User: My target is a cyanobacterial rhodanese-like protein: MNFNSINVQELAQILAEENQAIQLIDVREEMEAQIASIPQFKLLPLSKYEQWANKIKEEFNPELETIVICHHGIRSANMCQWLVAQGFKNVKNVVGGIDAYSIYVDNTINRY

My starting design is a nanobody: EVQLVESGGGLVQAGGSLRLSCVASGITISNRVMAWYRQPPGNERDWVATIDDDGTFYADSVKGRFTVSRDNAKNTLYLQMNSLEPEDTATYYCWDFQEQIWGQGTLVTVSS

This is the structural model for those sequences.
Amino acid sequence: MNFNSINVQELAQILAEENQAIQLIDVREEMEAQIASIPQFKLLPLSKYEQWANKIKEEFNPELETIVICHHGIRSANMCQWLVAQGFKNVKNVVGGIDAYSIYVDNTINRY
Amino acid sequence: EVQLVESGGGLVQAGGSLRLSCVASGITISNRVMAWYRQPPGNERDWVATIDDDGTFYADSVKGRFTVSRDNAKNTLYLQMNSLEPEDTATYYCWDFQEQIWGQGTLVTVSS
Repeated sequence: MNFNSINVQELAQILAEENQAIQLIDVREEMEAQIASIPQFKLLPLSKYEQWANKIKEEFNPELETIVICHHGIRSANMCQWLVAQGFKNVKNVVGGIDAYSIYVDNTINRY
Repeated sequence: EVQLVESGGGLVQAGGSLRLSCVASGITISNRVMAWYRQPPGNERDWVATIDDDGTFYADSVKGRFTVSRDNAKNTLYLQMNSLEPEDTATYYCWDFQEQIWGQGTLVTVSS
């Protein structure tokens, strides 16, 4: 099973719909989130894997759409692959990450 | 099967340098999220640095002194450690996110 990709314009549309059934995960480190963040995303830093990984299917529903973001889209693509291996059925990676989101959607978000 | 083997640790004077290596087998390290962690004696494992294809990320305590890199042809992850301090004394571990595996560790002791 594979994951799909969305661009930041598609992400912006999804965020505007405010659909509570869509699960939004940010895998950046806490210090990165202090510089720039999209509030609707729940932060699961990859460096804290041992703290959250065993609970992933308790915290999130594998049947629901799950969108993953990071800084530039590489860490989140790896997370997407891991989520598919955990049985998540509808997983999407944000191409270009929060950096692309800052450039093309919301320039009030700091770049770093 | 899939193995990560660290080497390059040892005893070094404060202010000195070491380069750690992590040789992978059973996987190809390109395009993967990989990291270095360290475990100081009697303490929990701490994140040190992460590498993916679009960047490197560092804990504040090592920023500017440590550099993570990889050589895809040798299937090897590196950690260059400069300006070492006694507080850097720890067993250093290589980690691969996708397979969720750790190496056996290599001990670094920094004497004052």

How does it sit on the target?

Advisor: It has no reliably predicted placement. Every structure and change in binding discussed here is computed, not measured. Residues are numbered sequentially along each chain, not by an antibody scheme.

User: Take that design as the incumbent, the best so far. If it acquires W95R, which way does binding move?

Advisor: Downward, by prediction. The mutation trades an aromatic ring in CDR3 for a flexible, positive side chain. Neither design has a dependable pose, so contacts cannot explain the decline.

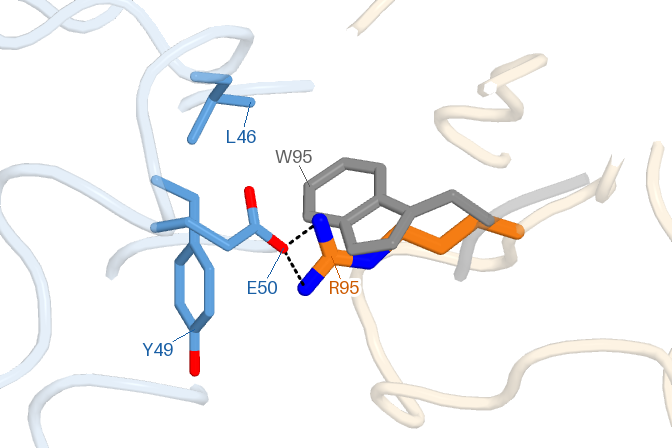
W95R is shown with target Leu46, Tyr49 and Glu50, with the old side chain gray, the new one orange and target residues blue. In every panel, a dashed line is a polar contact in that particular model; the discussion ignores those that don't recur across predictions.

User: After D54E and F97L together, does the nanobody bind more or less avidly?

Advisor: Less avidly, the prediction suggests. A CDR2 acid lengthens while CDR3 loses an aromatic ring. The placement remains uncertain, and the two effects cannot be separated.

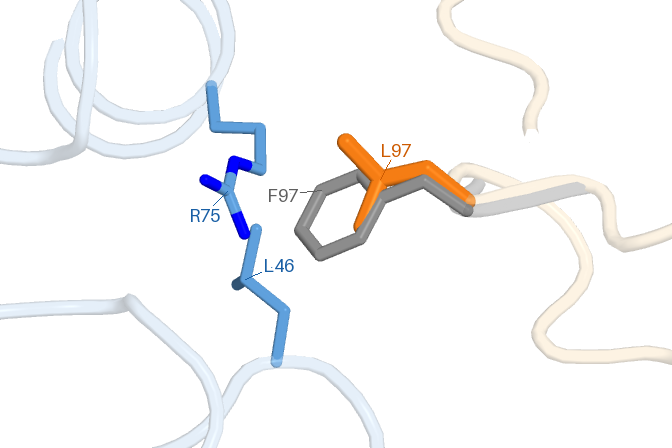
F97L is shown with target Leu46 and Arg75, the old binder overlaid on the new pose.

User: Is the F57Q mutant a stronger or weaker binder than the incumbent?

Advisor: Much stronger, as modelled, and it becomes the incumbent. A credible pose emerges, with CDR2's Gln57 resting against target Glu29 and Ser47. A polar amide plausibly suits that acid and hydroxyl better than a hydrophobic ring does.

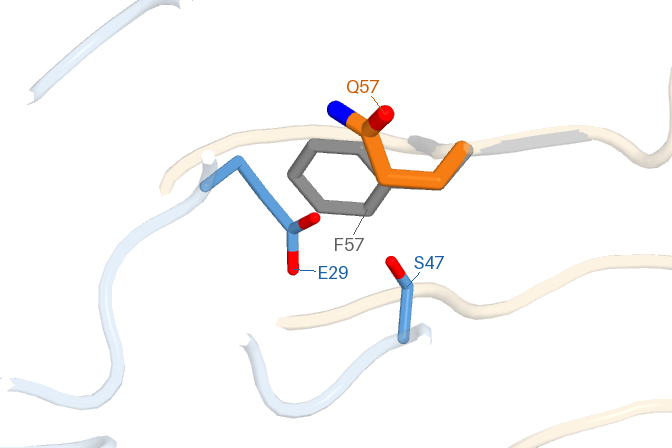
F57Q is shown with target Glu29 and Ser47, the old binder overlaid on the new pose.

User: Will the target be bound less tightly after D54S?

Advisor: Yes, far less tightly, by prediction. Asp54 in CDR2 hydrogen-bonds to target His71 and forms a salt bridge with target Arg75, despite the target's negative Glu32 nearby. Short, neutral serine cannot supply that bridge, which may be why the pose becomes uncertain.

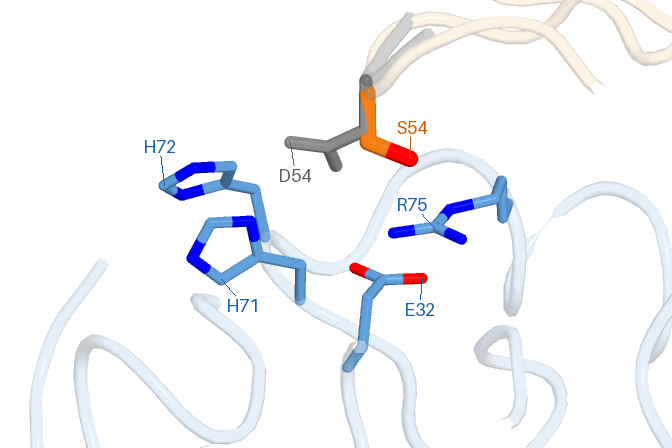
D54S is overlaid on the earlier pose, with target Glu32, His71, His72 and Arg75.

User: Does F97L alone make the association less stable?

Advisor: Yes, predicted stability drops sharply. Phe97 nestles among target Leu46, Tyr49, Trp52, Asn78, Met79 and Trp82, whereas the mutant has no clear placement. Leucine is also hydrophobic, but probably cannot fill this aromatic-rich pocket as a broad, flat ring does.

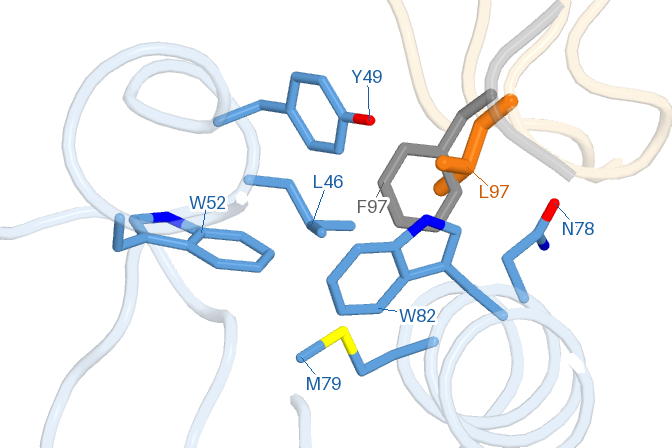
F97L is overlaid on the earlier pose, with target Leu46, Tyr49, Trp52, Asn78, Met79 and Trp82.

User: Describe the change in predicted affinity from T50K with F97N.

Advisor: It falls steeply, and no reliable pose remains. Thr50 in CDR2, which only grazes target Ser47, becomes long and positive, while the pocket-filling Phe97 becomes small and polar. Losing the ring could be enough, but lysine's share is unknown.

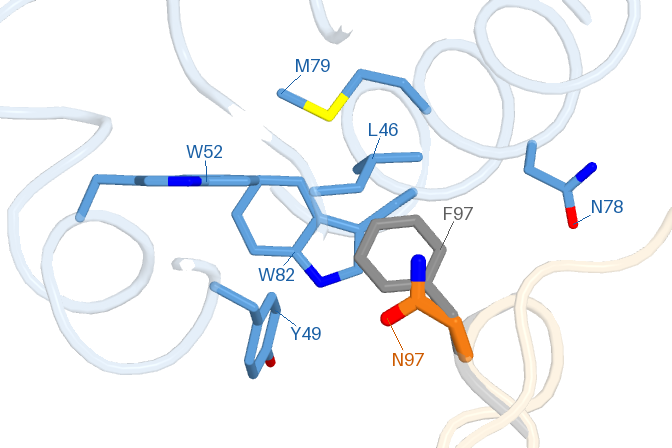
F97N is overlaid on the earlier pose, with target Leu46, Tyr49, Trp52, Asn78, Met79 and Trp82.

User: Suppose the incumbent acquires N31Y and R32H. Where does binding go?

Advisor: Far downward, in the prediction. In CDR1, Asn31 leans on target Ile74 and makes a backbone hydrogen bond to target Asn78, which the binder's Arg32 just brushes. The mutant cannot be placed with confidence. Two new rings might disturb the loop, though neither can be singled out.

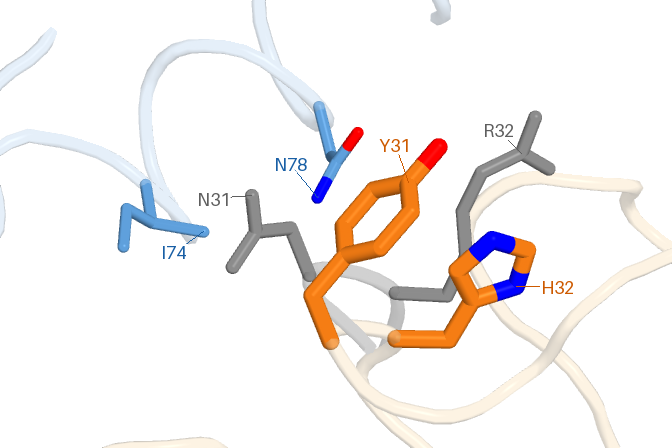
N31Y and R32H are shown with target Ile74 and Asn78.

User: Is binding more or less avid after V33P?

Advisor: Far less avid, as computed. Val33 in CDR1 lies against target Leu46, Arg75 and Asn78, with a backbone hydrogen bond to the last. Proline lacks a backbone amide hydrogen and constrains the loop, and either could explain why the mutant finds no settled pose.

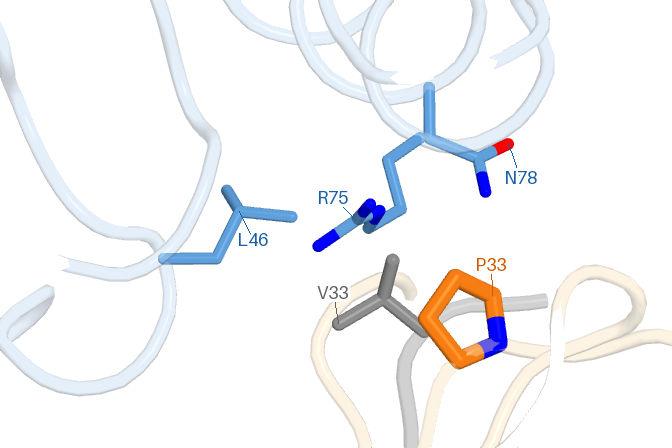
V33P is shown with target Leu46, Arg75 and Asn78.

User: Is the Q98A mutant stronger or weaker than the incumbent?

Advisor: Much stronger, by prediction, so Q98A joins F57Q. In CDR3, Gln98 touches target Gln81, while Ala98 touches target Asn78 too. The binder's Glu99 gains a hydrogen bond to that same Gln81. However, binder Asn31 and Trp47 lose contact with target Ile74 and Ser47 respectively, and binder Asp52 loses its salt bridge to target Arg75. This mixed exchange does not readily explain so large a gain.

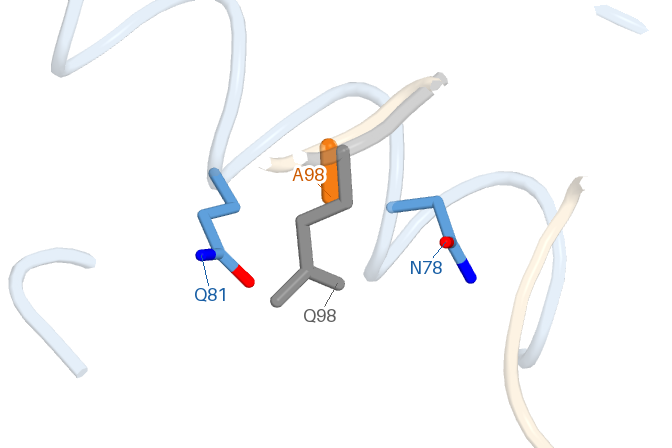
Q98A is shown with target Asn78 and Gln81.

User: Will the target be held less tightly after R32N with D54F?

Advisor: Yes, the modelled hold is far looser. Asn32 keeps Arg32's glancing contact with target Asn78 but not Gln81. Phe54 meets target His72 and Ile74, giving up the acid's bonds to His71 and Arg75. The nanobody shifts and gains contacts through its framework Tyr37 and Trp47, but CDR1 loses both backbone hydrogen bonds to target Asn78. The new contacts apparently do not compensate.

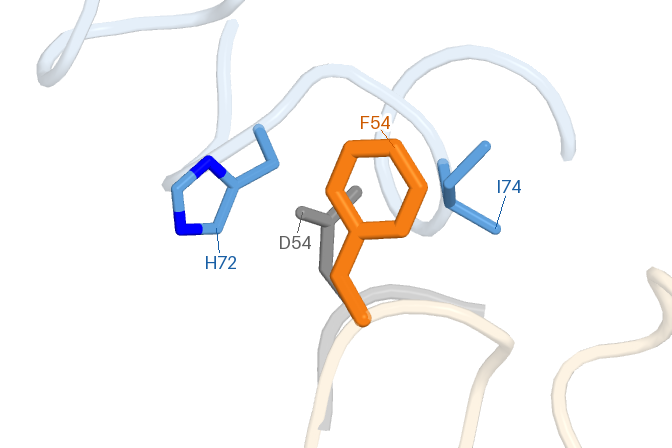
D54F is shown with target His72 and Ile74, the old binder overlaid on the new pose.

User: Does F97Y destabilize the association?

Advisor: Yes, greatly, according to the prediction, and the pose becomes unreliable. Tyrosine keeps the ring and adds only a hydroxyl. The largely hydrophobic pocket around the binder's Phe97 may lack room or a well-placed hydrogen-bond partner for it.

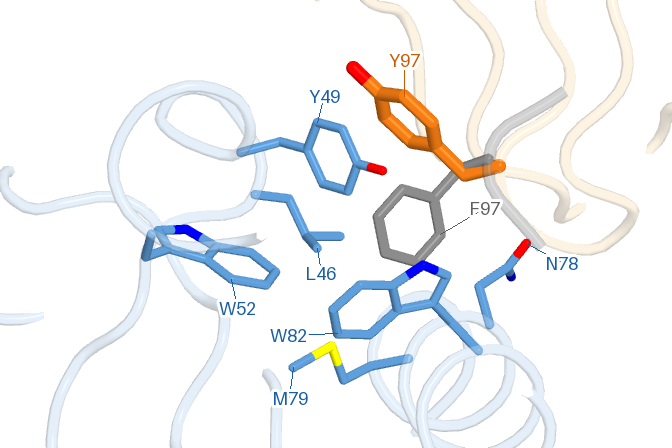
F97Y is overlaid on the earlier pose, with target Leu46, Tyr49, Trp52, Asn78, Met79 and Trp82.

User: How does predicted affinity change with R32N alone?

Advisor: It falls. The light touch on target Gln81 disappears, as does binder Asn31's backbone hydrogen bond to target Asn78, although binder Trp47 and Asp52 recover their contacts. Arg32 may help shape CDR1. The decline is milder than the double mutant's, suggesting that D54F does harm of its own.

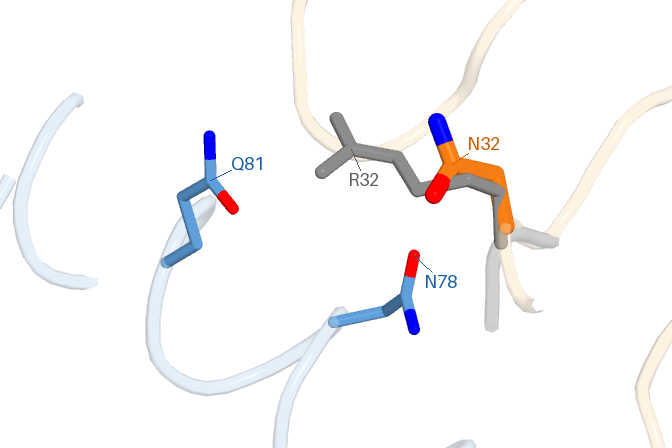
R32N is shown with target Asn78 and Gln81.

User: If the incumbent takes on F97P, which direction does binding move?

Advisor: Steeply downward, as modelled, with no trustworthy placement. Proline removes the ring that contacts the target's Tyr49, Trp52 and Trp82, and may also bend CDR3.

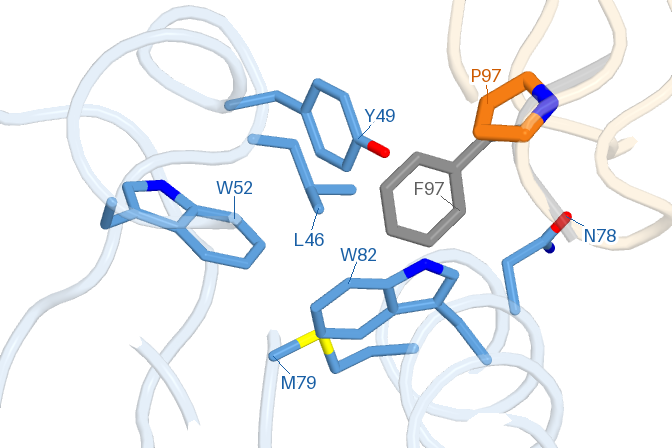
F97P is overlaid on the earlier pose, with target Leu46, Tyr49, Trp52, Asn78, Met79 and Trp82.

User: After E99S, does the nanobody bind more or less avidly?

Advisor: More avidly, by prediction, and the incumbent adopts it. Glu99 in CDR3 hydrogen-bonds to target Gln81, which serine hardly reaches. That bond appears dispensable, but the contacts do not explain the improvement.

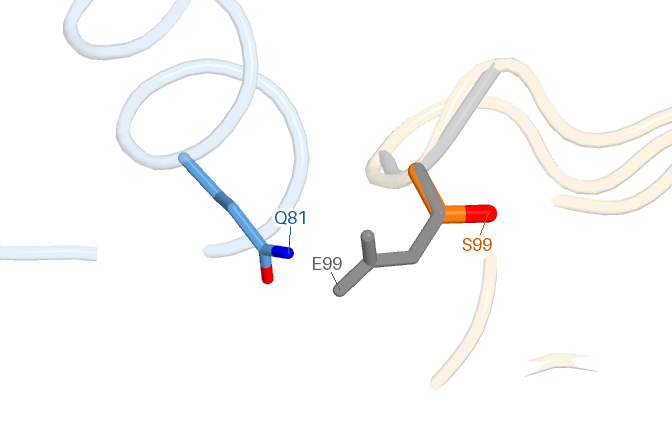
E99S is shown with target Gln81.

User: Is a mutant with D54E and A98Q stronger or weaker?

Advisor: Stronger, as computed, and both mutations carry forward. Glu54 keeps the bonds to target His71 and Arg75, remains near Glu32, and adds a hydrogen bond to His72. The restored Gln98 touches target Gln81 but not Asn78. Binder Asn31 and Thr50 settle against target Ile74 and Ser47 respectively, while binder Val33 leaves target Arg75 and binder Asp52 nears the like-charged target Glu29. Glutamate's longer reach may help, but neither mutation can take sole credit.

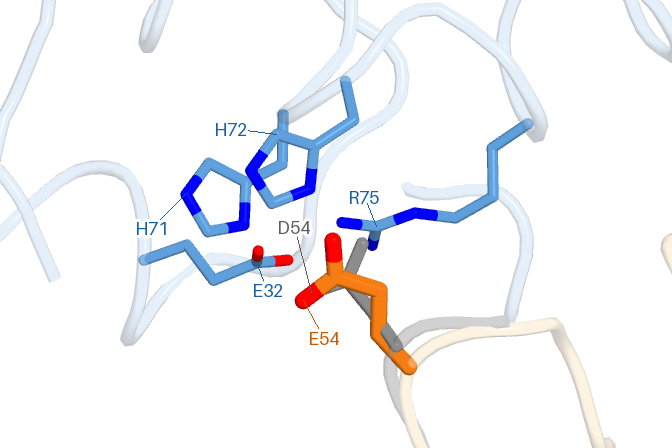
D54E is shown with target Glu32, His71, His72 and Arg75.

User: Will the target be bound less tightly after Q57Y?

Advisor: Yes, less tightly, in the prediction. Gln57 lies against target Glu29 and Ser47, whereas tyrosine meets target Glu32 and hydrogen-bonds to His71 and Arg75. The nanobody shifts, gaining a salt bridge from its Arg45 to target Glu50 but losing CDR1 contacts with target Leu46, Ile74 and Asn78. As with phenylalanine, a ring here seems to fit this pose poorly.

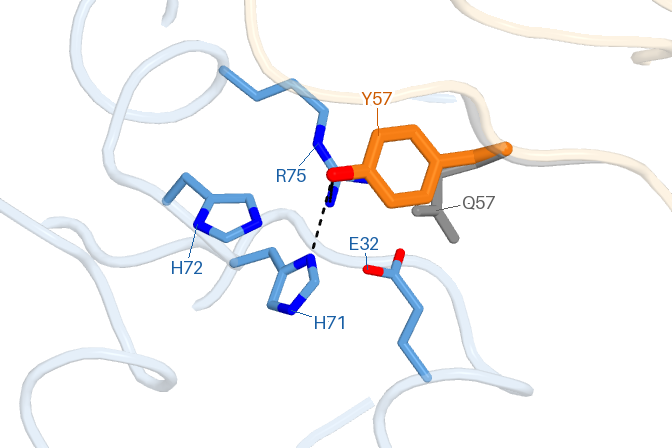
Q57Y is shown with target Glu32, His71, His72 and Arg75, the old binder overlaid on the new pose.

User: Which design is best overall?

Advisor: The one carrying D54E, F57Q and E99S, with position 98 back to glutamine. It has a confidently modelled interface and is predicted to bind far better than the start.

Its sequence is: EVQLVESGGGLVQAGGSLRLSCVASGITISNRVMAWYRQPPGNERDWVATIDDEGTQYADSVKGRFTVSRDNAKNTLYLQMNSLEPEDTATYYCWDFQSQIWGQGTLVTVSS

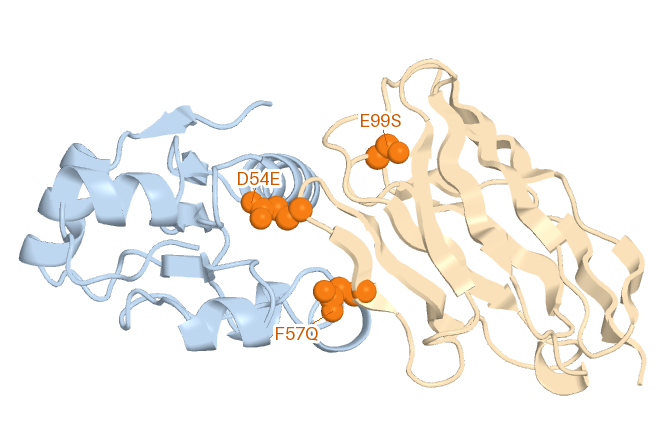
The final complex shows the target in pale blue and the binder in pale orange, with side chains that differ from the start as orange spheres.

User: What does this target want from a binder?

Advisor: The predictions favor phenylalanine at binder position 97, in the pocket lined by target Leu46, Tyr49, Trp52, Met79 and Trp82. They favor an acid at 54, joining binder Asp52 and Asp53 around target Arg75, and glutamine at 57 beside target Glu29 and Ser47. In CDR1, they favor keeping Asn31, Arg32 and Val33, a stretch that makes two backbone hydrogen bonds to target Asn78. Serine is preferred to glutamate at binder position 99, while 98 accommodates alanine or glutamine.

They disfavor replacing the binder's Phe97, even with leucine or tyrosine, as well as neutral side chains at 54, aromatic rings at 57 and proline at 33. They also disfavor arginine in place of Trp95, which rests against target Tyr49.